The target is a PPM-type phosphatase domain-containing protein from Opitutae, and the binder is a nanobody; residues are numbered in order along each chain.

Target sequence: MFITAQAAYYCYRDRTFKLASAGHCPAFLSRPNESFPEQLNAEGLPLGIQSDYIYEERLFKLFEGDRLVFITDGIYGAENQAGEMLGLSGFARYLPQIWQGGFEEVPENALAVVATHAQGGASQDDKTLLALEVL
Starting binder, the first current lead: QVQLVESGGGLVQAGGSLRLSCAASGFTSSDVVIHWYRQAPGKEREWVAAIDWSRGSTHYADSVKGRFTISRDNAKNTVYLQMNSLKPEDTAVYYCNVNEFYDDDYWTNYWGQGTQVTVSS

Co-folded model of the target and the binder:
Amino acid sequence: MFITAQAAYYCYRDRTFKLASAGHCPAFLSRPNESFPEQLNAEGLPLGIQSDYIYEERLFKLFEGDRLVFITDGIYGAENQAGEMLGLSGFARYLPQIWQGGFEEVPENALAVVATHAQGGASQDDKTLLALEVL
Amino acid sequence: QVQLVESGGGLVQAGGSLRLSCAASGFTSSDVVIHWYRQAPGKEREWVAAIDWSRGSTHYADSVKGRFTISRDNAKNTVYLQMNSLKPEDTAVYYCNVNEFYDDDYWTNYWGQGTQVTVSS
């Protein structure tokens, strides 16, 4: 048994973003001049695999208007009636739709995407999304 | 190498209609989503509509629902945006954007050159 985790630190003064990951899925970065997200990832073993593993930080610079989305497996792992997971690419294809209507609507729009995919399917995992926008 | 060429833009009176075309070639994956975006002068690029080639589903921004219809013609490798009941606020350069998905954690995106739509009052 193992646990995935992701740790992030954002310093708003210099707009420095640090990411470390223990096998967690990538975050999604959307820049104002790009319509489709990039993946932000940091390599690392899941927790519980190797006790002396040293996790490296990945450093990113964020700019005004950048948007980040962090998700858990309850989102990309949601299955439809055929047992097909939404997946990372399945989630990413809807990010333009999720971002419409303003920042405050993002969680509702994301859950609507998951619900549409899982229509009629059972989903009992917790669904967590964190969104942020750099001002 | 993916190439996208938009056409069909022009000048139209409010209440009128236009159909935009995006001719697309060079895909290496069957898992493709094609979007229309638009950008008015001095404004940020805005998502308009999408068609998921592999799944067949369509999606629309709230501002265009009921007025715009996105569709495809597989034989011609072309995506269309039928724009009805046009308003002056629909004036913008319209861009075709393609996202190719290769597996769950790898994808690419491509942009066309844009086509101008001007809706006069």

Every structure here is a computed model, and every change in binding is a prediction, not a laboratory measurement.

Do N99R, D104S and N109L together improve binding, or are they a liability? They're a liability, and a large one by prediction: the model no longer settles on a trustworthy way for the binder to sit. All three positions are in CDR3. In the current lead, D104 packs against the target's G87 and L88, and its side chain hydrogen-bonds to the backbone of L88 and S89. N109 packs on F36, while N99 has no steady contact. Serine is shorter than aspartate and carries no charge, so losing D104 may hurt, but three mutations at once can't be told apart. The starting design stays in the lead.

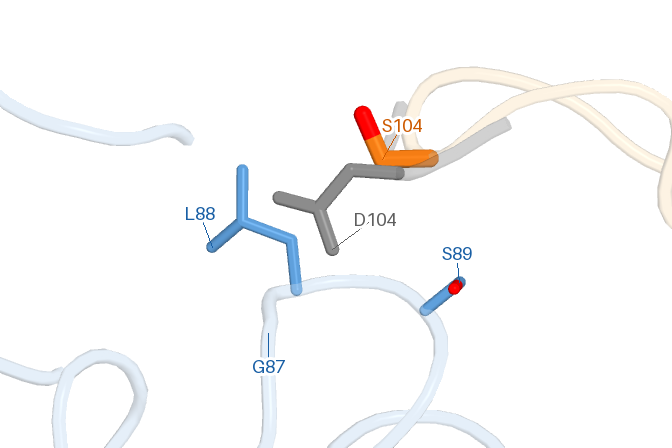
Close-up of D104S near the target's G87, L88 and S89, with the old side chain in gray, the new one in orange and the target in blue. Only one of the repeated predictions is pictured each time, with dashes for its possible hydrogen bonds; the text counts only contacts that most of the models share.

Would the binder bind better or worse after N99H, F101Y and D103T? Much worse, according to the prediction, again without a reliable placement on the target. In the current lead, F101 packs on S89 and R93 of the target, D103 only grazes S89, and N99 makes no steady contact. F101Y keeps the aromatic ring and adds a polar hydroxyl, so it looks the mildest on paper. The round can't say which mutation does the damage, and the lead is unchanged.

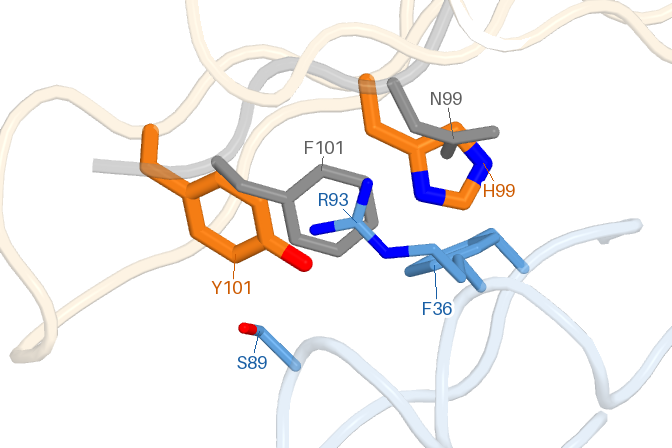
F101Y and N99H, with the variant laid onto the earlier design's pose, near the target's F36, S89 and R93.

Does D103T improve complementarity at the interface with the target? No, binding is predicted to worsen greatly, and this single mutation is enough to cost the model its confident placement. That also means D103T could account for the previous round's failure on its own. Yet D103, in CDR3, has only a marginal contact with the target's S89. The contacts don't explain so large a loss. Threonine does remove a negative charge, but what that charge does here remains open. D103 stays.

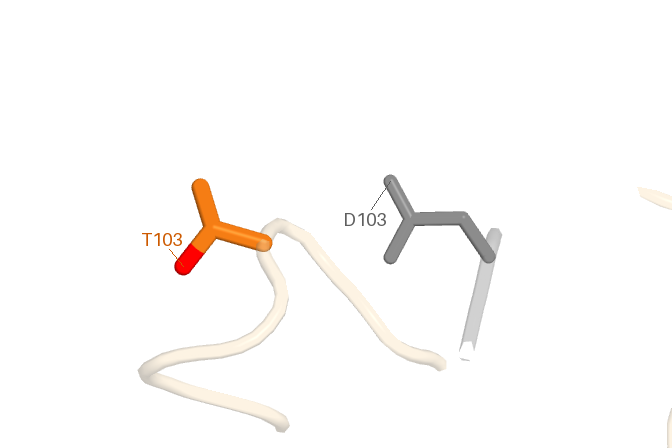
D103T, with the variant laid onto the earlier design's pose; no target residue is close enough to be drawn.

Is the D105T variant an improvement over the current lead for binding the target? Yes, a plain improvement by prediction. In CDR3, the backbone of D105 hydrogen-bonds to the target's Q39. After the mutation, T105 has only a light contact with Q39, and the backbone of neighboring D104 takes up a hydrogen bond to that residue instead. The D105 side chain had no charged partner on the target, so a neutral residue probably suits the spot better. D105T is carried forward, and the current lead now has T105.

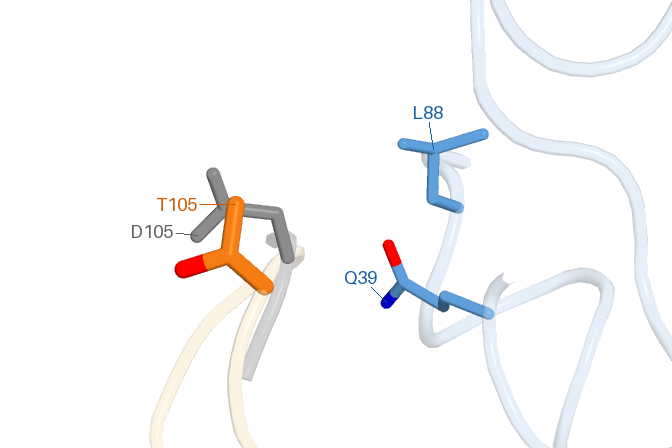
Close-up of D105T near the target's Q39 and L88.

If the binder carried N99M, would its binding to the target get stronger? No, it is predicted to stay about the same. In the current lead, N99 packs on the target's F36; M99 packs on P37 instead. Around it, D104 gains a backbone-to-backbone hydrogen bond with S89 and T105 regains one from its backbone to Q39, while D104 loses its own to Q39 and R55 no longer packs on R93. Methionine's greasy side chain suits a proline, but the gains and losses seem to cancel. N99 stays.

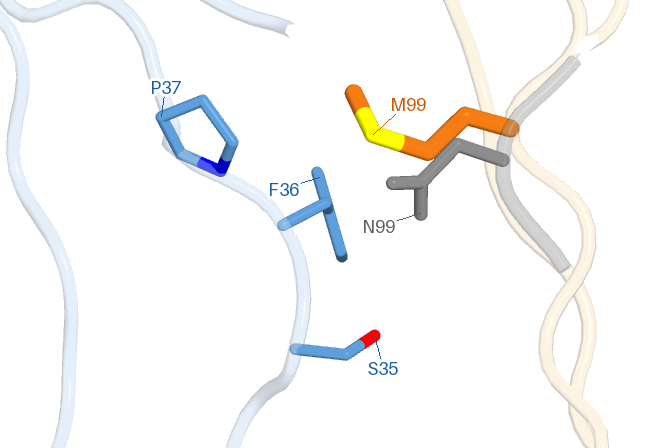
Close-up of N99M near the target's S35, F36 and P37.

Should I expect S54Y, H59S and D103E to leave binding to the target intact, or change it? Change it, much for the worse in the prediction, with no dependable pose. S54 and H59 are in CDR2: S54 hydrogen-bonds to the target's R93, and H59 packs on Y94. D103, in CDR3, barely meets S89. Serine is too small to replace the histidine ring against Y94, which may contribute. D103E keeps the negative charge, but on a longer side chain, and its share of the loss is unknown. None of the three is adopted.

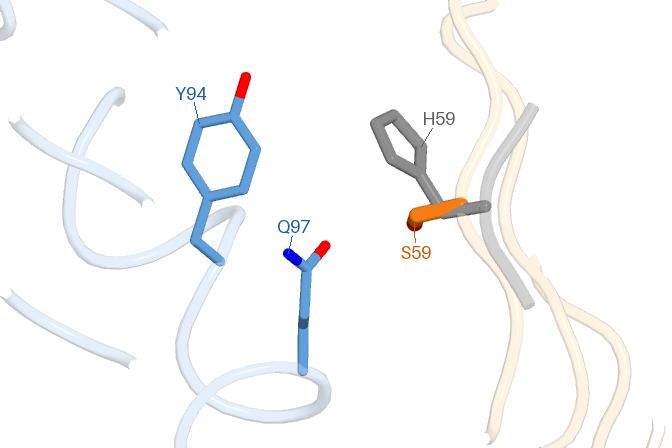
Close-up of H59S near the target's Y94 and Q97.

Do N99E, T105D and W107F improve binding, or are they a liability? A liability, and a severe one as modelled: confidence in the complex is lost. All three are in CDR3. W107 packs against F28, F36, Q39, L88, S89 and A92 of the target, and its side chain hydrogen-bonds to the backbone of P37. N99 packs on F36, and T105 lightly touches Q39. Phenylalanine is smaller than tryptophan and can't form that side-chain hydrogen bond, a likely weakness, though this round doesn't isolate it. The lead holds.

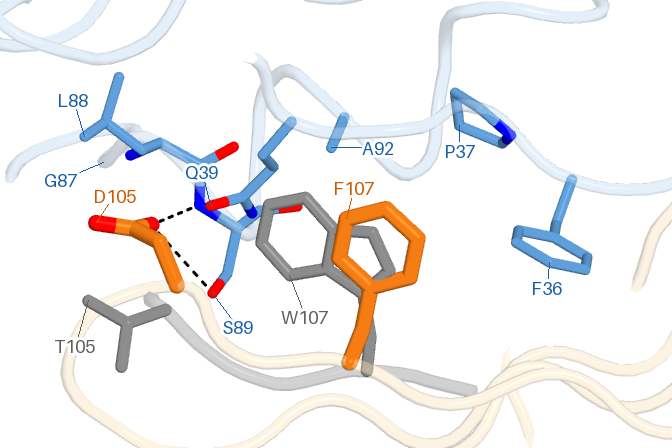
Close-up of W107F and T105D near the target's F36, P37, Q39, G87, L88, S89 and A92.

Would the binder bind better or worse after D31Y, D104Y and W107F? Much worse, by prediction, and the binder's position on the target becomes uncertain. D31, in CDR1, forms a salt bridge with the target's R93. D104 and W107, both in CDR3, hold the L88–S89 stretch and the pocket around F36. Two of these mutations swap an acid for a neutral tyrosine, so the charge facing R93 goes, as does the one beside L88 and S89. The combined loss can't be divided among the three, and the lead keeps all the original residues.

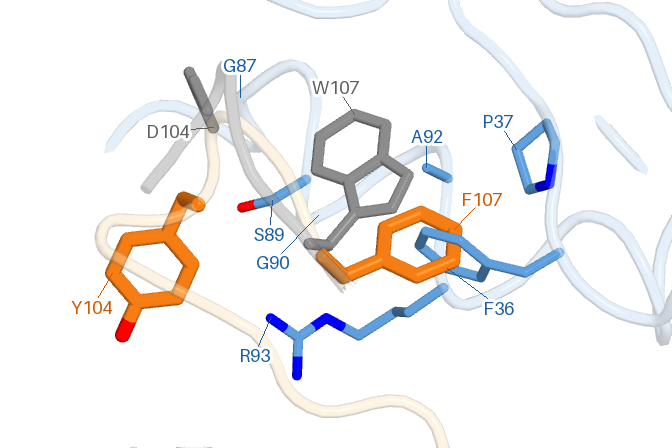
W107F and D104Y, with the variant laid onto the earlier design's pose, near the target's F36, P37, G87, S89, G90, A92 and R93.

Does D104N improve complementarity at the interface with the target? No, binding is predicted to worsen greatly, even though the contacts can still be compared. N104 keeps its backbone hydrogen bond to Q39 and its side-chain bond to the backbone of S89. It loses the side-chain bonds to the backbone of L88 and to S89 itself, along with the packing on G87. Asparagine is nearly the same size as aspartate but uncharged, so the negative charge probably matters here. A new hydrogen bond from D52 to Y94 doesn't make up for it. D104 stays.

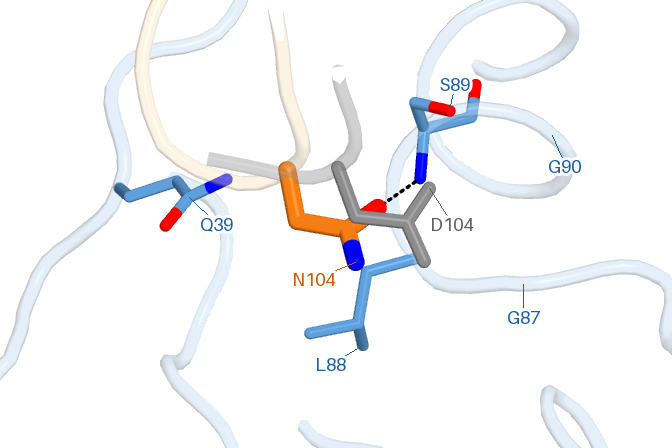
Close-up of D104N near the target's Q39, G87, L88, S89 and G90.

Is the D31N variant an improvement over the current lead for binding the target? No, it's a step backward in the prediction, though a plain one rather than a collapse. D31's salt bridge with the target's R93 becomes an ordinary hydrogen bond. R55 also stops packing on R93, and W107 stops packing on L88. Asparagine is close to aspartate in size but has no charge to offer arginine, which likely explains part of the loss. D31 remains in the lead.

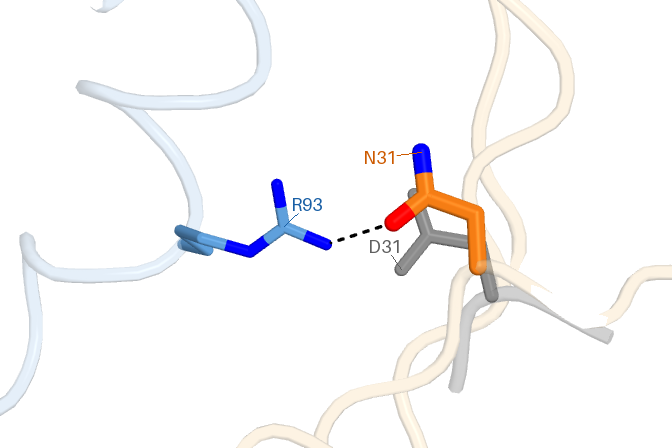
Close-up of D31N near the target's R93.

If the binder carried W107F, would its binding to the target get stronger? No, it is predicted to weaken sharply, and no credible pose survives. This is the mutation on its own, so it would be enough to sink both earlier groups that contained it. W107 covers F28, F36, Q39, L88, S89 and A92 and hydrogen-bonds through its side chain to the backbone of P37. Phenylalanine is aromatic too, but smaller and unable to make that bond; the likely lesson is that an aromatic ring alone isn't sufficient. W107 stays.

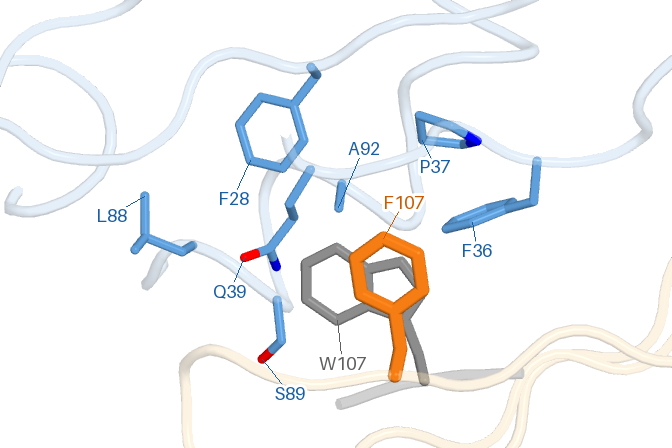
Close-up of W107F near the target's F28, F36, P37, Q39, L88, S89 and A92.

Should I expect R55D, N97S and F101D to leave binding to the target intact, or change it? Change it, very much for the worse as predicted, with the pose no longer trusted. In CDR2, R55 packs on the target's R93 despite their like charges. In CDR3, N97 hydrogen-bonds to S35, and F101 packs on F36, S89 and R93. An acid at 55 might have been expected to please R93, but F101D also puts a charge where a greasy ring lay against F36. That swap is a plausible culprit, not a proven one. The lead is unchanged.

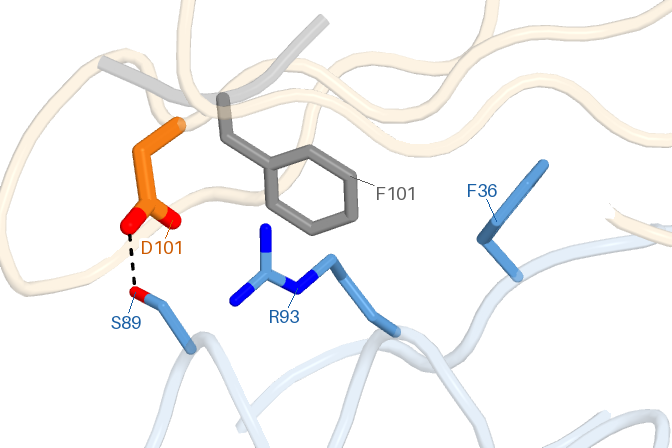
Close-up of F101D near the target's F36, S89 and R93.

Does H59W improve binding, or is it a liability? It improves binding, plainly, by prediction. In CDR2, H59 packs on the target's Y94; W59 packs on both Y94 and Q97. The one recorded cost is that R55 no longer packs on R93. Tryptophan's larger aromatic surface probably covers more of this patch than histidine can. H59W is carried forward, so the current lead now has both W59 and T105.

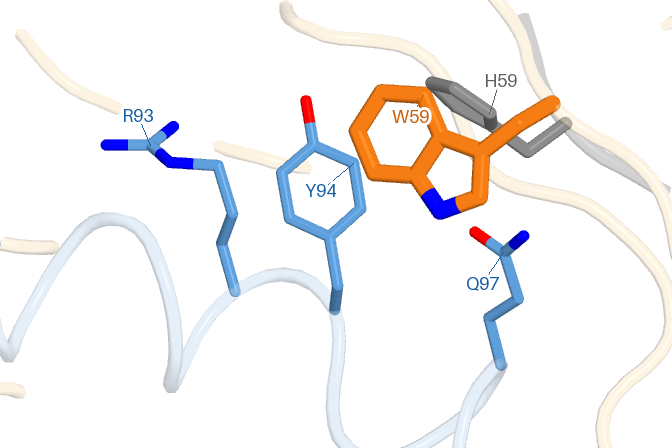
Close-up of H59W near the target's R93, Y94 and Q97.

Would the binder bind better or worse after N99M, T105D and T108Y? Worse, apparently, though the predicted loss is moderate and the pose holds. M99 packs on both F36 and P37, and N109 gains packing on S35. D105 touches Q39 as lightly as T105 did, and Y108 meets the target no more steadily than T108. The contacts therefore don't explain the loss. T105D does restore the acid whose removal helped earlier, which makes it a suspect, but T108Y was never tried alone. The lead stands.

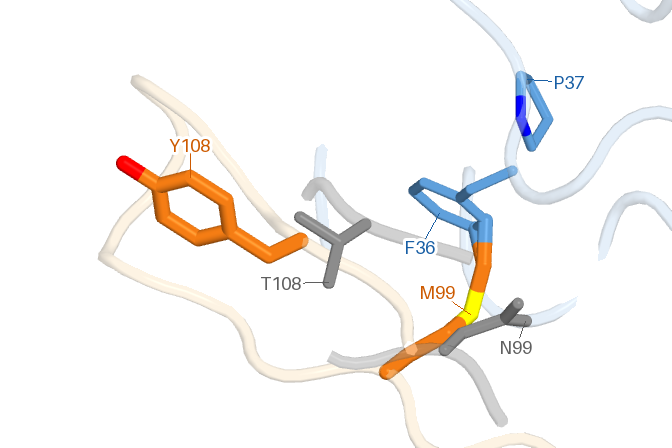
Close-up of N99M and T108Y near the target's F36 and P37.

Do V33D, D52Q and T108V improve complementarity at the interface with the target? No, binding is predicted to worsen greatly, and the binder shifts to a different pose. D33, in CDR1, hydrogen-bonds through its side chain to S89 and its backbone, where V33 had packed on R93. Q52, in CDR2, has no steady contact, whereas D52 made a salt bridge with R93. Position 108 is idle either way. Losing the charge at 52 probably weakens the hold on R93, but the shared result can't be pinned on it. All three are dropped.

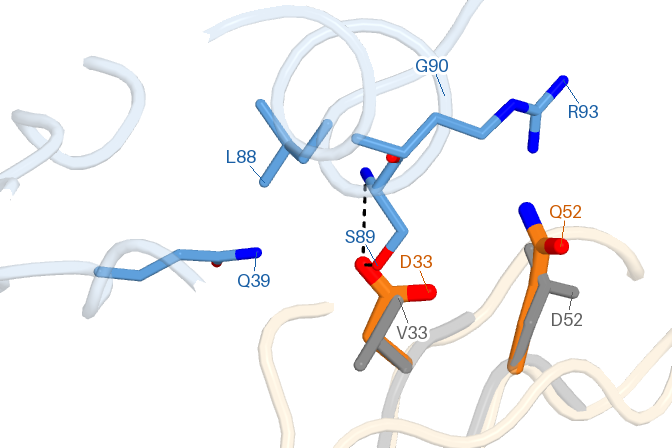
Close-up of V33D and D52Q, with the old binder laid onto the new pose, near the target's Q39, L88, S89, G90 and R93.

Is the N99M variant an improvement over the current lead for binding the target, now that W59 is in place? No, it's on par in the prediction, just as it was before W59. M99 again trades F36 for P37. D104 gains a backbone-to-backbone hydrogen bond with S89 and T105 one from its backbone to Q39, while F101 loses its packing on F36 and D104 its backbone bond to Q39. An uncharged, greasy side chain seems tolerated here without paying for itself. N99 stays in the lead.

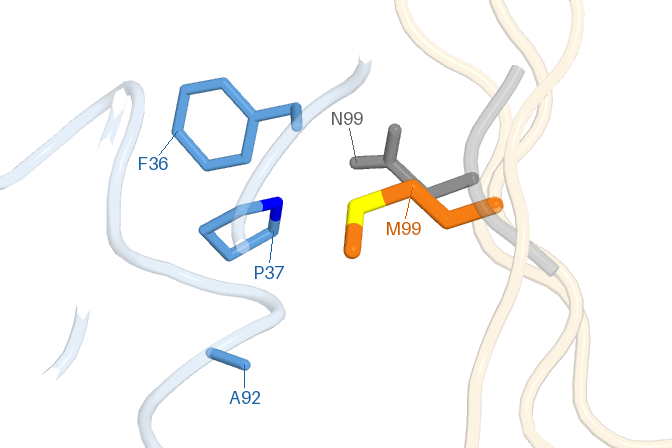
Close-up of N99M near the target's F36, P37 and A92.

If the binder carried N99R, would its binding to the target get stronger? No, it is expected to weaken drastically, and the modelled complex loses its reliable arrangement. N99 packs on F36, close to P37. Arginine is long and positively charged, a probable mismatch for these nonpolar neighbors, whereas uncharged methionine was tolerated. Because N99R fails alone here, it may also have weighed on the first round, where it came with two other mutations. The lead keeps N99.

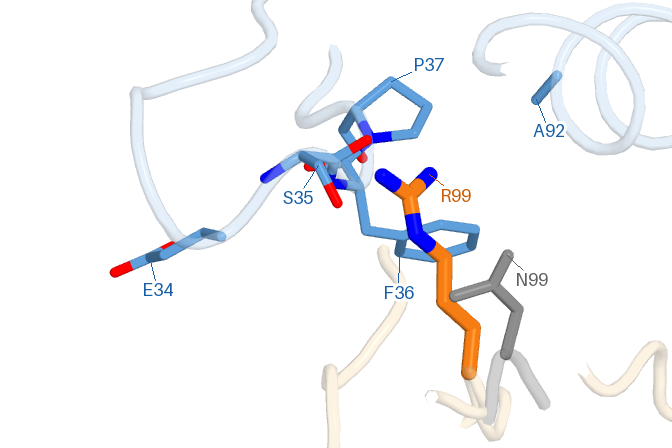
N99R, with the variant laid onto the earlier design's pose, near the target's E34, S35, F36, P37 and A92.

Should I expect S54I, N99M and N109G to leave binding to the target intact, or change it? Change it, plainly for the better, by prediction. M99 packs on F36 and P37, and the backbone of G109 hydrogen-bonds to S35 where N109 had packed on F36. I54 has no steady target contact. Elsewhere, W59 adds packing on R93 and N97 bonds to the backbone of S35. N99M alone was neutral twice, so the gain seems to need S54I, N109G or the combination; which one is unresolved. All three are carried forward.

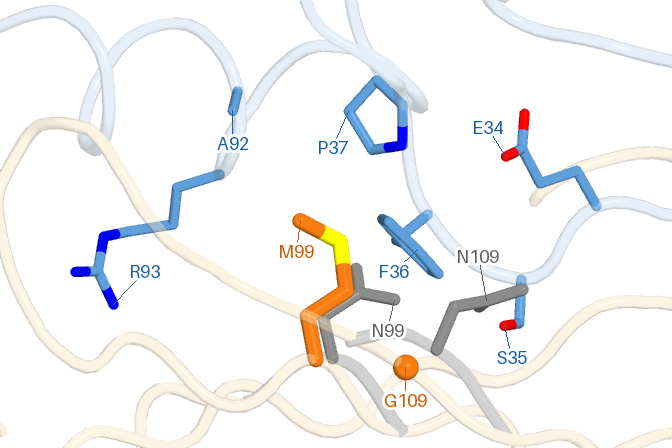
Close-up of N99M and N109G near the target's E34, S35, F36, P37, A92 and R93.

The best design overall is therefore this last one, with S54I, H59W, N99M, D105T and N109G. It is predicted to bind far better than the starting design, with a confident modelled interface: QVQLVESGGGLVQAGGSLRLSCAASGFTSSDVVIHWYRQAPGKEREWVAAIDWIRGSTWYADSVKGRFTISRDNAKNTVYLQMNSLKPEDTAVYYCNVMEFYDDTYWTGYWGQGTQVTVSS

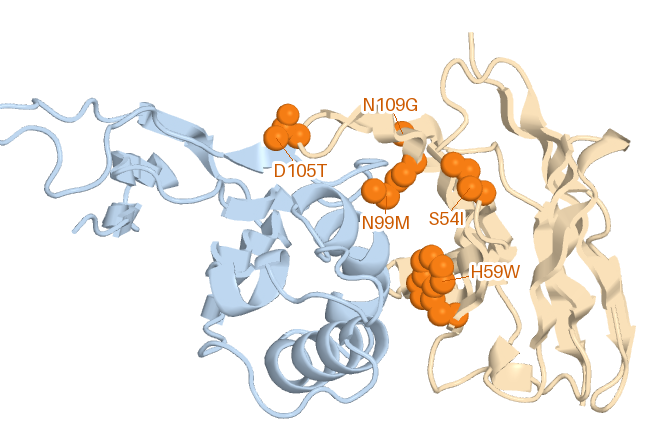
The whole final complex, with the target in pale blue, the binder in pale orange and the side chains that differ from the start as orange spheres.

What does this target want from a binder? The predictions favor negative charge facing R93. D31 serves that need, and even its close neutral relative asparagine is weaker; D52 makes the same kind of salt bridge, though it was only replaced alongside other residues. They also favor an aspartate at 104, beside L88 and S89, since removing its charge alone costs a great deal. At 107 they favor tryptophan, large enough to cover the surface from F28 to A92 and able to hydrogen-bond to the backbone of P37; phenylalanine falls well short.

Position 59 rewards a broad aromatic side chain against Y94 and Q97. Position 105, near Q39, does better with neutral threonine than with aspartate. Position 99, by F36 and P37, accepts asparagine or methionine, but arginine is best avoided. D103 is worth keeping, although its contacts don't show why.

Other lessons are less certain. F101 packs well as it is, but its replacements were tested only in groups that failed. Glycine at 109 and isoleucine at 54 belong to the best design without having been tested alone, so their separate worth is still an open question.